# Nanobody designs against PTS system fructose-like EIIB component 1

Target, PTS system fructose-like EIIB component 1 from Eubacteriales: MNKNIVAICENEASAKSLQQAALELGFNVKYEVQAKSAIKNELSEKDINEAAIVLFVISYDVEDIEKIERFIDREYYEVEPQYVINDAKAVLKEISSELN

Starting nanobody, numbered sequentially along the chain: DVQLVESGGGLVQPGGSLRLSCAASGFSISRLDVGWFRQAPGKEREFIGAISADGGIKYYAISERGRFTISRDNSKNTLYLQMNSLRPEDTAVYYCAAKPGDSPEFYVEEEYDYWGQGTLVTVSS

Folding the sequences together gives this model.
Amino acid sequence: MNKNIVAICENEASAKSLQQAALELGFNVKYEVQAKSAIKNELSEKDINEAAIVLFVISYDVEDIEKIERFIDREYYEVEPQYVINDAKAVLKEISSELN
Amino acid sequence: DVQLVESGGGLVQPGGSLRLSCAASGFSISRLDVGWFRQAPGKEREFIGAISADGGIKYYAISERGRFTISRDNSKNTLYLQMNSLRPEDTAVYYCAAKPGDSPEFYVEEEYDYWGQGTLVTVSS
């Protein structure tokens, strides 16, 4: 089963919560952070192509994600950053149930 | 007494926007996963996307750059589909549907217990 997840996170707090939860649940998360307009830790094409799940951890519109065209044909999940900060494990369990 | 009613459909030009509403009556949607489907003429009904019962997670199967946005307003017992950058291929009857929040699959029609009657969206120049 492919356990690779790529995420675009609005802030470092949600990214770190997600990464810690993924480690505990046995998922491989690679993330980038898009605060305002700068991309930190930009995901590679290989990272995106290998991922089973695309997750956007944002409070703004998906259309406003920088370089959103990298995901033009991908199905994706969207979640508010505070939900991930509050309980990243619950989020991961919910989205991973769709892989079965 | 228990029903979902879609509204907001109509004729729109390519590149336009349209907001569909789905009002629930006779039951509360607060514990249900809620989804949108569409059926184009001569085609099978297809899943667009859904929002989870806990309200925190959205999933989109038809999402091309995020031009469709699903939302809910529990105070009005209503859910919405915002459609932007519409194209002729989006012409279809649009349905809202609800299923138990403990059902694991958003995209499986047979999991949805409640269905609206549909609202027609026509995208034509």

All structures and binding outcomes described here were computed, not measured in experiments.

1. The first design changed isoleucine 57 to tyrosine in CDR2 and glutamate 105 to asparagine in CDR3. It was a far poorer predicted binder than the starting nanobody, which remained the template. Ile57 had rested against the target's helical Val91, Glu94 and Ile95, while Glu105 only grazed target Glu98. The edited nanobody could not be placed reliably, so crowding by the tyrosine ring was only a possible explanation.

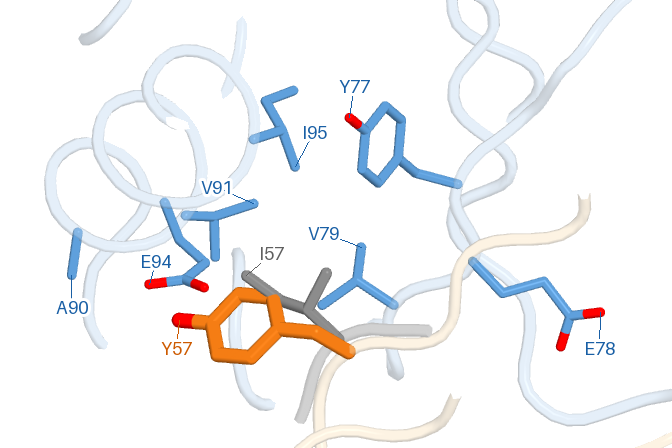
Isoleucine 57 to tyrosine near target Val91, Glu94 and Ile95, with the old side chain gray, the new one orange and target residues blue. These views use one predicted model apiece and draw its polar contacts as dashes; only those that persist from model to model count as bonds in the text.

2. Changing aspartate 54 to methionine in CDR2 and proline 104 to tyrosine in CDR3 gave a far poorer predicted binder, and neither edit was kept. The original residues had only brushed the target, Asp54 at Tyr83 and Pro104 at Ser97 and Glu98. No dependable model of the complex emerged, and those light contacts did not explain the loss.

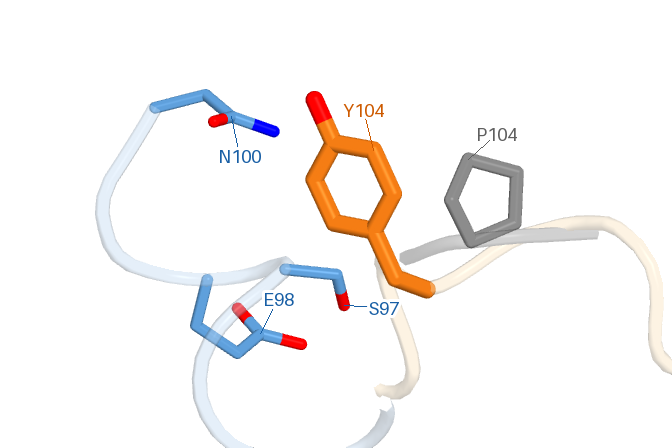
Proline 104 to tyrosine beside target Ser97, Glu98 and Asn100.

3. Two CDR3 edits, glutamate 105 to arginine and tyrosine 107 to serine, made a better predicted binder that became the template. Both old side chains had scarcely reached target Glu98. Arg105 now lay against target Ser97 and Glu98, and Ser107 hydrogen-bonded to that glutamate. Replacing a negative charge with a positive one beside an acidic helix probably helped, although the two edits' contributions could not be separated.

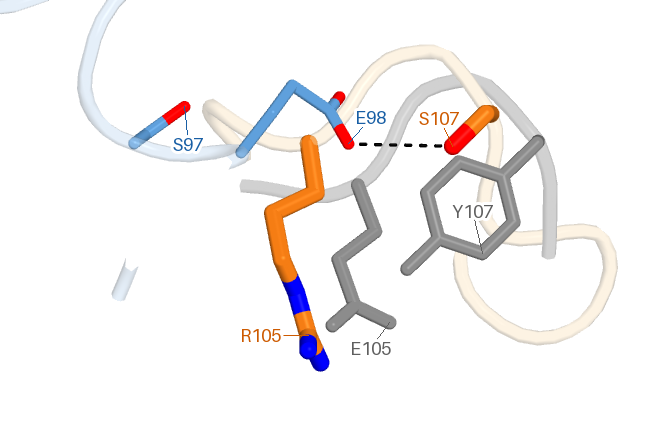
Glutamate 105 to arginine and tyrosine 107 to serine, with target Ser97 and Glu98.

4. This design combined tyrosine 59 to glutamine in CDR2 with phenylalanine 106 to asparagine in CDR3. It was a poorer predicted binder and was set aside. Gln59 kept the hydrogen bond to target Glu75 and added one to Tyr77, but lost contact with Tyr76. Asn106 retained a backbone hydrogen bond to target Glu98 while giving up the packing against Tyr77 and Glu94. Polar amides apparently could not replace the two aromatic surfaces.

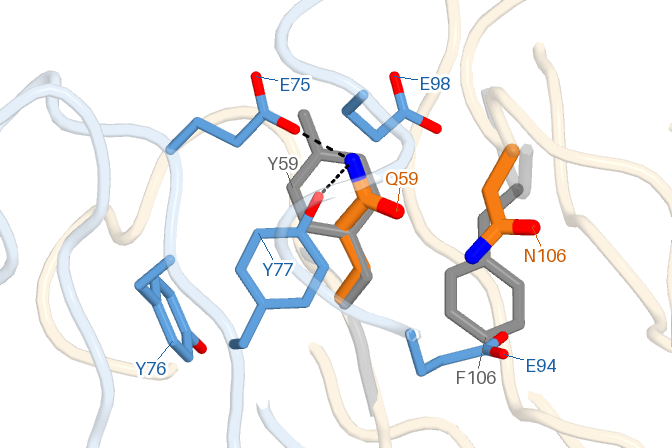
Tyrosine 59 to glutamine and phenylalanine 106 to asparagine among target Glu75, Tyr76, Tyr77, Glu94 and Glu98.

5. With aspartate 54 to glutamine and glycine 55 to alanine in CDR2, the nanobody was a far poorer predicted binder, so the template stood. Both new residues touched the target only lightly, but the binder shifted. Its Ile57 gained contacts, while its Tyr60 lost the backbone hydrogen bond with target Tyr76. Glycine permits backbone shapes that other residues resist, so its removal may have disturbed the loop and the adjoining strand.

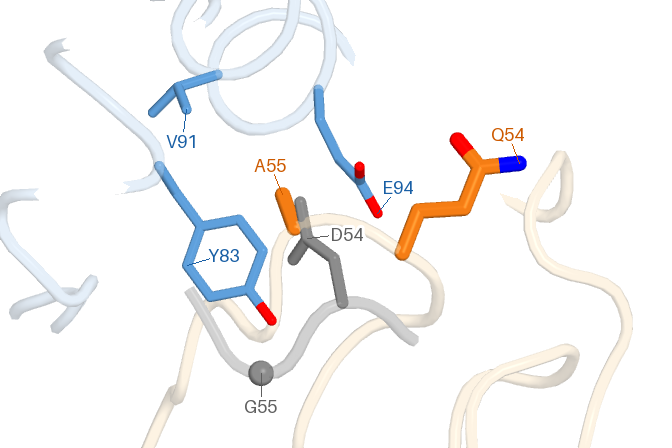
Glycine 55 to alanine and aspartate 54 to glutamine near target Tyr83, Val91 and Glu94, with the old binder overlaid on the new pose.

6. Next came glycine 55 to tyrosine in CDR2 and proline 104 to methionine in CDR3. The result was a poorer predicted binder, and the edits were dropped. Tyr55 reached target Ala90, whereas Met104 stayed as peripheral as the proline. Despite gains elsewhere, the binder lost the Ser107 hydrogen bond to target Glu98 and some packing against target Glu75 and Tyr76. Again, the loop may have needed its glycine.

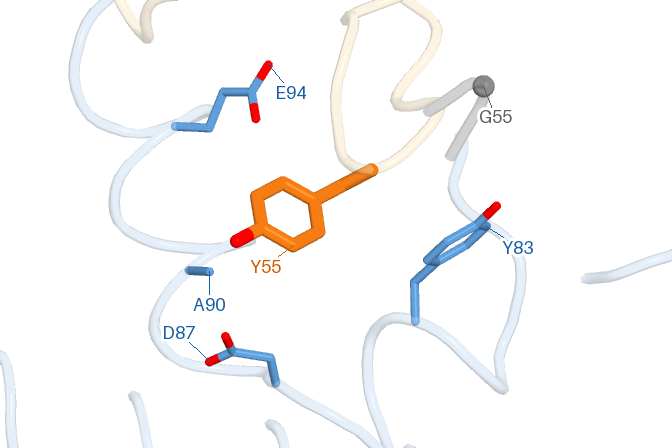
Glycine 55 to tyrosine near target Tyr83, Asp87, Ala90 and Glu94, with the old binder overlaid on the new pose.

7. Editing isoleucine 57 to valine in CDR2 and arginine 105 to lysine in CDR3 produced a comparable predicted binder, leaving the template unchanged. The shorter Val57 still met target Glu94 but no longer Val91. Lys105 stayed against target Glu98 and exchanged Ser97 for Asn100, hydrogen-bonding to its backbone. Both edits preserved side-chain character, which probably explained the tolerance, though opposing effects could have cancelled.

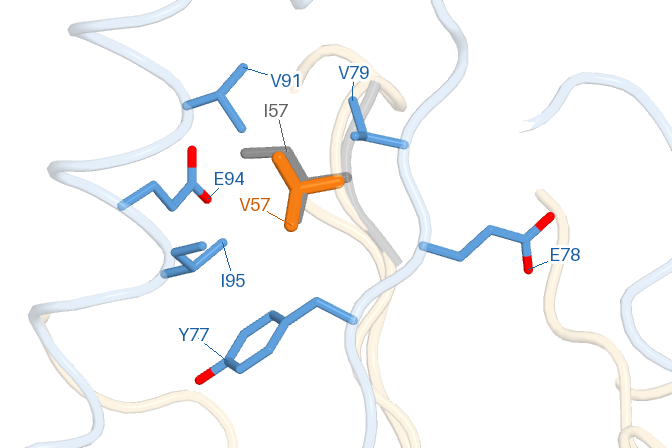
Isoleucine 57 to valine among target Tyr77, Val79, Val91, Glu94 and Ile95.

8. The CDR2 edits glycine 55 to phenylalanine and tyrosine 59 to threonine yielded a far poorer predicted binder and were not retained. In the template, Gly55 skimmed target Tyr83, and Tyr59 spanned target Glu75, Tyr76 and Tyr77. There was no trustworthy bound arrangement to inspect, but threonine was probably too short to cover that stretch, and losing the glycine may have added strain.

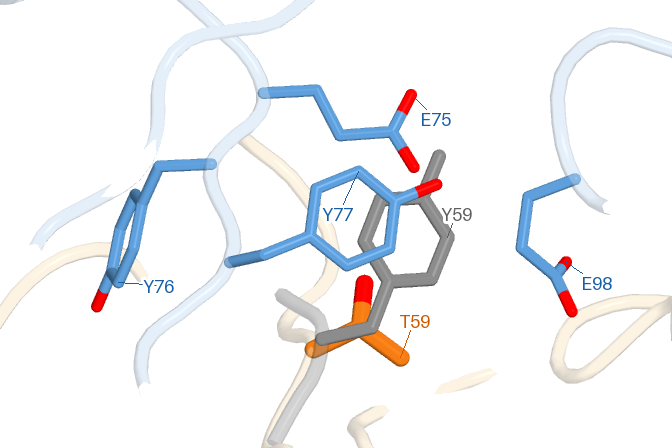
Tyrosine 59 to threonine beside target Glu75, Tyr76 and Tyr77.

9. Glycine 56 to methionine was paired with isoleucine 57 to tryptophan in CDR2. This design was a far poorer predicted binder, and the template stayed. Gly56 had sat lightly against target Glu78, Val79, Glu80 and Tyr83, with Ile57 against target Val91 and Glu94. The new complex could not be modelled with confidence. Two large side chains may have overfilled the space between the target's strand and helix.

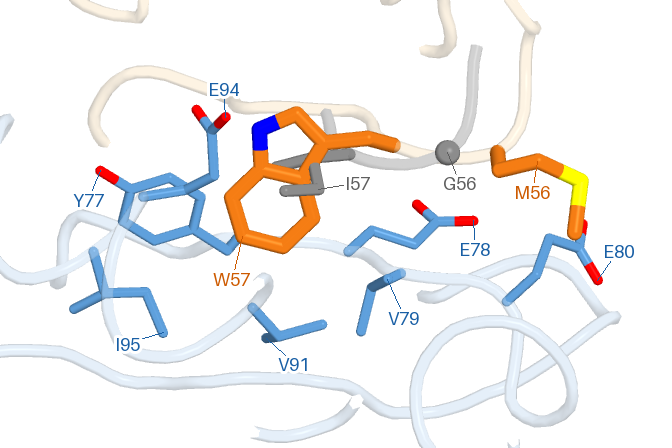
Isoleucine 57 to tryptophan and glycine 56 to methionine near target Glu78, Val79, Glu80, Val91 and Glu94.

10. Changing glycine 56 to valine in CDR2 and proline 104 to serine in CDR3 gave a better predicted binder, the new template. Two marginal positions now engaged the target: Val56 packed against Tyr83, and Ser104 met Glu94 and hydrogen-bonded to Ser97. Binder Ile57 also gained target Tyr77 and Ile95, and binder Asp33 no longer sat near the like-charged target Glu94. These gains apparently outweighed losses that included the Ser107 hydrogen bond to target Glu98.

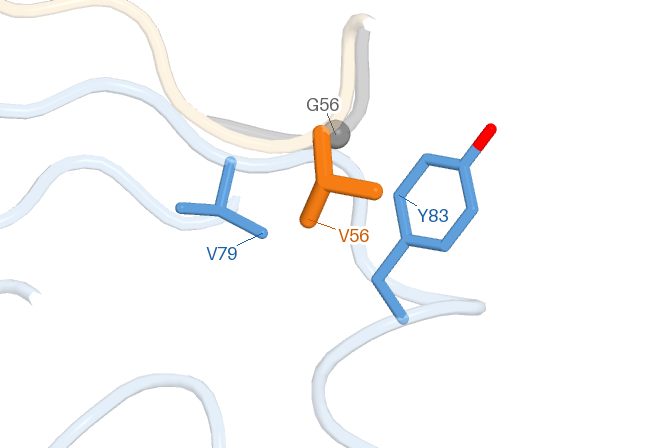
Glycine 56 to valine with target Val79 and Tyr83.

11. A design carrying valine 56 to phenylalanine and tyrosine 59 to lysine in CDR2 was a far poorer predicted binder and went no further. Phe56 kept target Tyr83 and added a backbone hydrogen bond with Glu80, while Lys59 formed salt bridges with target Glu75 and Glu98. Binder Ser63, however, lost its hydrogen bond to target Tyr76. Exposed salt bridges often contribute little because water competes for the charges, but the contacts did not explain so large a decline.

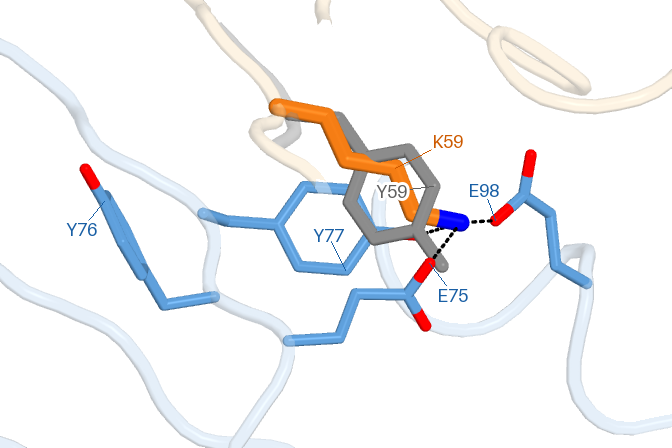
Tyrosine 59 to lysine among target Glu75, Tyr77 and Glu98.

12. Valine 56 to alanine and lysine 58 to arginine, both in CDR2, made a far poorer predicted binder, so the template held. Ala56 still touched target Tyr83, and Arg58 kept the backbone pairing with target Glu78 while adding a salt bridge. Binder Asp33 again approached target Glu94, and the Ser63 hydrogen bond to target Tyr76 disappeared. These changes and alanine's smaller surface may have contributed, though they seemed modest for the outcome.

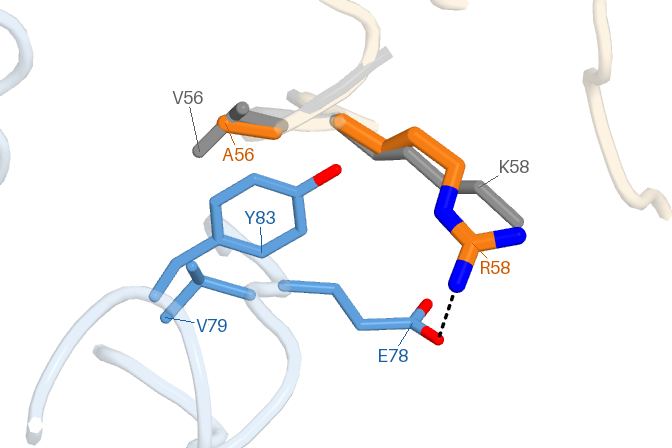
Lysine 58 to arginine and valine 56 to alanine beside target Glu78, Val79 and Tyr83.

13. With isoleucine 57 to leucine in CDR2 and serine 103 to valine in CDR3, the design was a better predicted binder and became the template. Leu57 touched the same target residues as isoleucine, Tyr77, Glu94 and Ile95, and position 103 had no consistent contact before or after. Binder Arg105 gained packing against target Glu98, but Ser104 lost its hydrogen bond, and binder Asp33 and Asp54 came near target glutamates. Leucine may have fitted more comfortably, but the contacts gave no clear explanation.

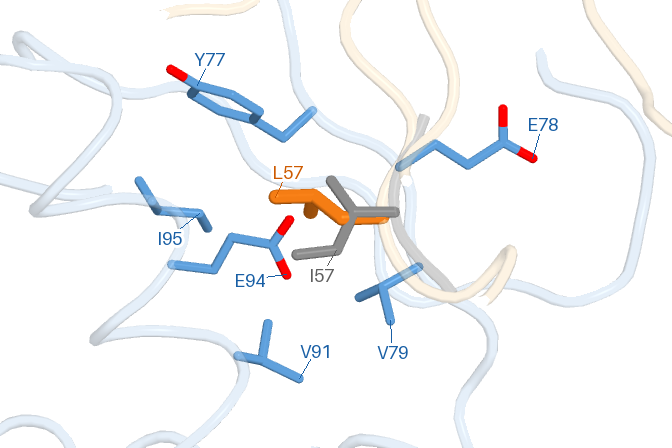
Isoleucine 57 to leucine among target Tyr77, Val79, Val91, Glu94 and Ile95.

14. The edits tyrosine 59 to histidine in CDR2 and phenylalanine 106 to tyrosine in CDR3 resulted in a far poorer predicted binder and were discarded. His59 still hydrogen-bonded to target Glu75 but no longer packed against it, and Tyr106 added a hydrogen bond to target Glu94. The binder's framework residues Ala61, Ser63 and Arg65 lost interactions with target Glu75, Tyr76 and Ile72, respectively, suggesting that this edge of the interface had loosened.

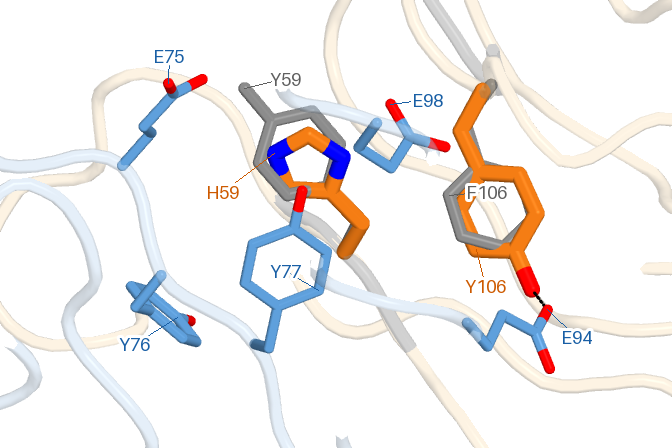
Tyrosine 59 to histidine and phenylalanine 106 to tyrosine with target Glu75, Tyr77, Glu94 and Glu98.

15. Tyrosine 59 to tryptophan in CDR2 came with arginine 105 to histidine in CDR3. The pair made a far poorer predicted binder and was not kept. Trp59 still lay against target Glu75 and Tyr77 but lacked tyrosine's hydrogen bond to Glu75, and binder Ser63 lost its bond to target Tyr76. His105 kept target Glu98 and Asn100 and bonded to the latter's backbone. The missing hydroxyl or histidine's largely neutral state could have been responsible.

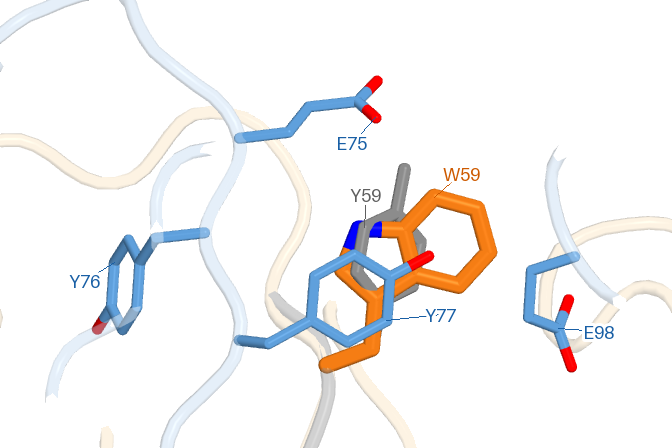
Tyrosine 59 to tryptophan beside target Glu75, Tyr76 and Tyr77.

16. In CDR3, serine 104 to threonine and phenylalanine 106 to valine gave a poorer predicted binder, and the template remained. Thr104 settled against target Ser97, whereas serine had only grazed Glu98. Val106 preserved phenylalanine's contacts with target Glu98, while binder Arg105 traded its packing there for a backbone hydrogen bond. The reduced surface at position 106 may have mattered, but the contacts did not settle the cause.

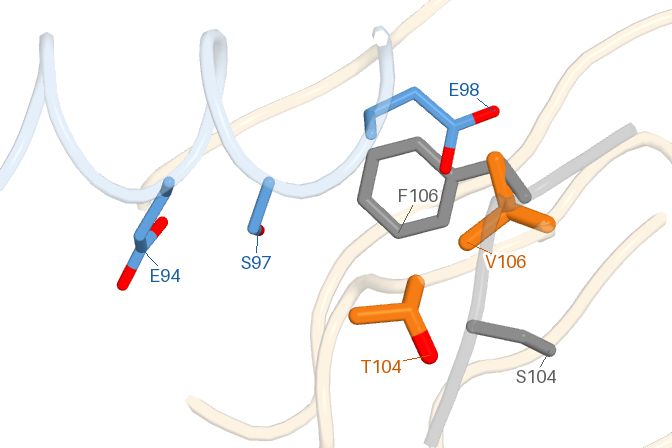
Phenylalanine 106 to valine and serine 104 to threonine near target Glu94, Ser97 and Glu98.

Design 13 was the best overall, a far better predicted binder than the start, with a confidently modelled interface. It carried Arg105 and Ser107 from design 3, Val56 and Ser104 from design 10, and its own Leu57 and Val103.

Final sequence: DVQLVESGGGLVQPGGSLRLSCAASGFSISRLDVGWFRQAPGKEREFIGAISADGVLKYYAISERGRFTISRDNSKNTLYLQMNSLRPEDTAVYYCAAKPGDVSRFSVEEEYDYWGQGTLVTVSS

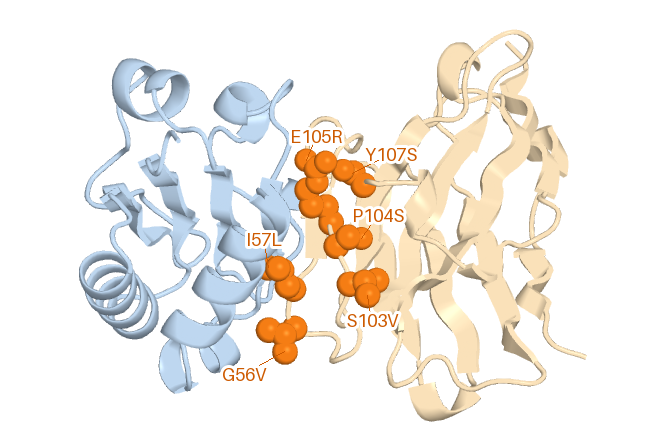
The whole final complex, with the target pale blue, the binder pale orange and side chains that differ from the start as orange spheres.

The predictions favored a binder that paired with the target's strand, through backbone hydrogen bonds from Lys58 and Tyr60 to target Glu78 and Tyr76. Framework support came from Ser63 at target Tyr76 and Arg65 at target Ile68, Glu69 and Ile72. Medium-sized aliphatic side chains suited CDR2, with valine at 56 against target Tyr83 and leucine at 57 against target Tyr77, Glu94 and Ile95. Tyrosine at 59 supplied both a ring and a hydrogen bond to target Glu75. In CDR3, the favored residues near target Ser97 and Glu98 were serines at 104 and 107, a positive side chain at 105 and phenylalanine at 106.

The predictions disfavored every design that replaced binder Asp54, Gly55, Tyr59 or Phe106, or put an aromatic ring at 56 or 57, and added salt bridges did not ensure a gain. Because edits always came in pairs, each of these positional preferences remained an inference.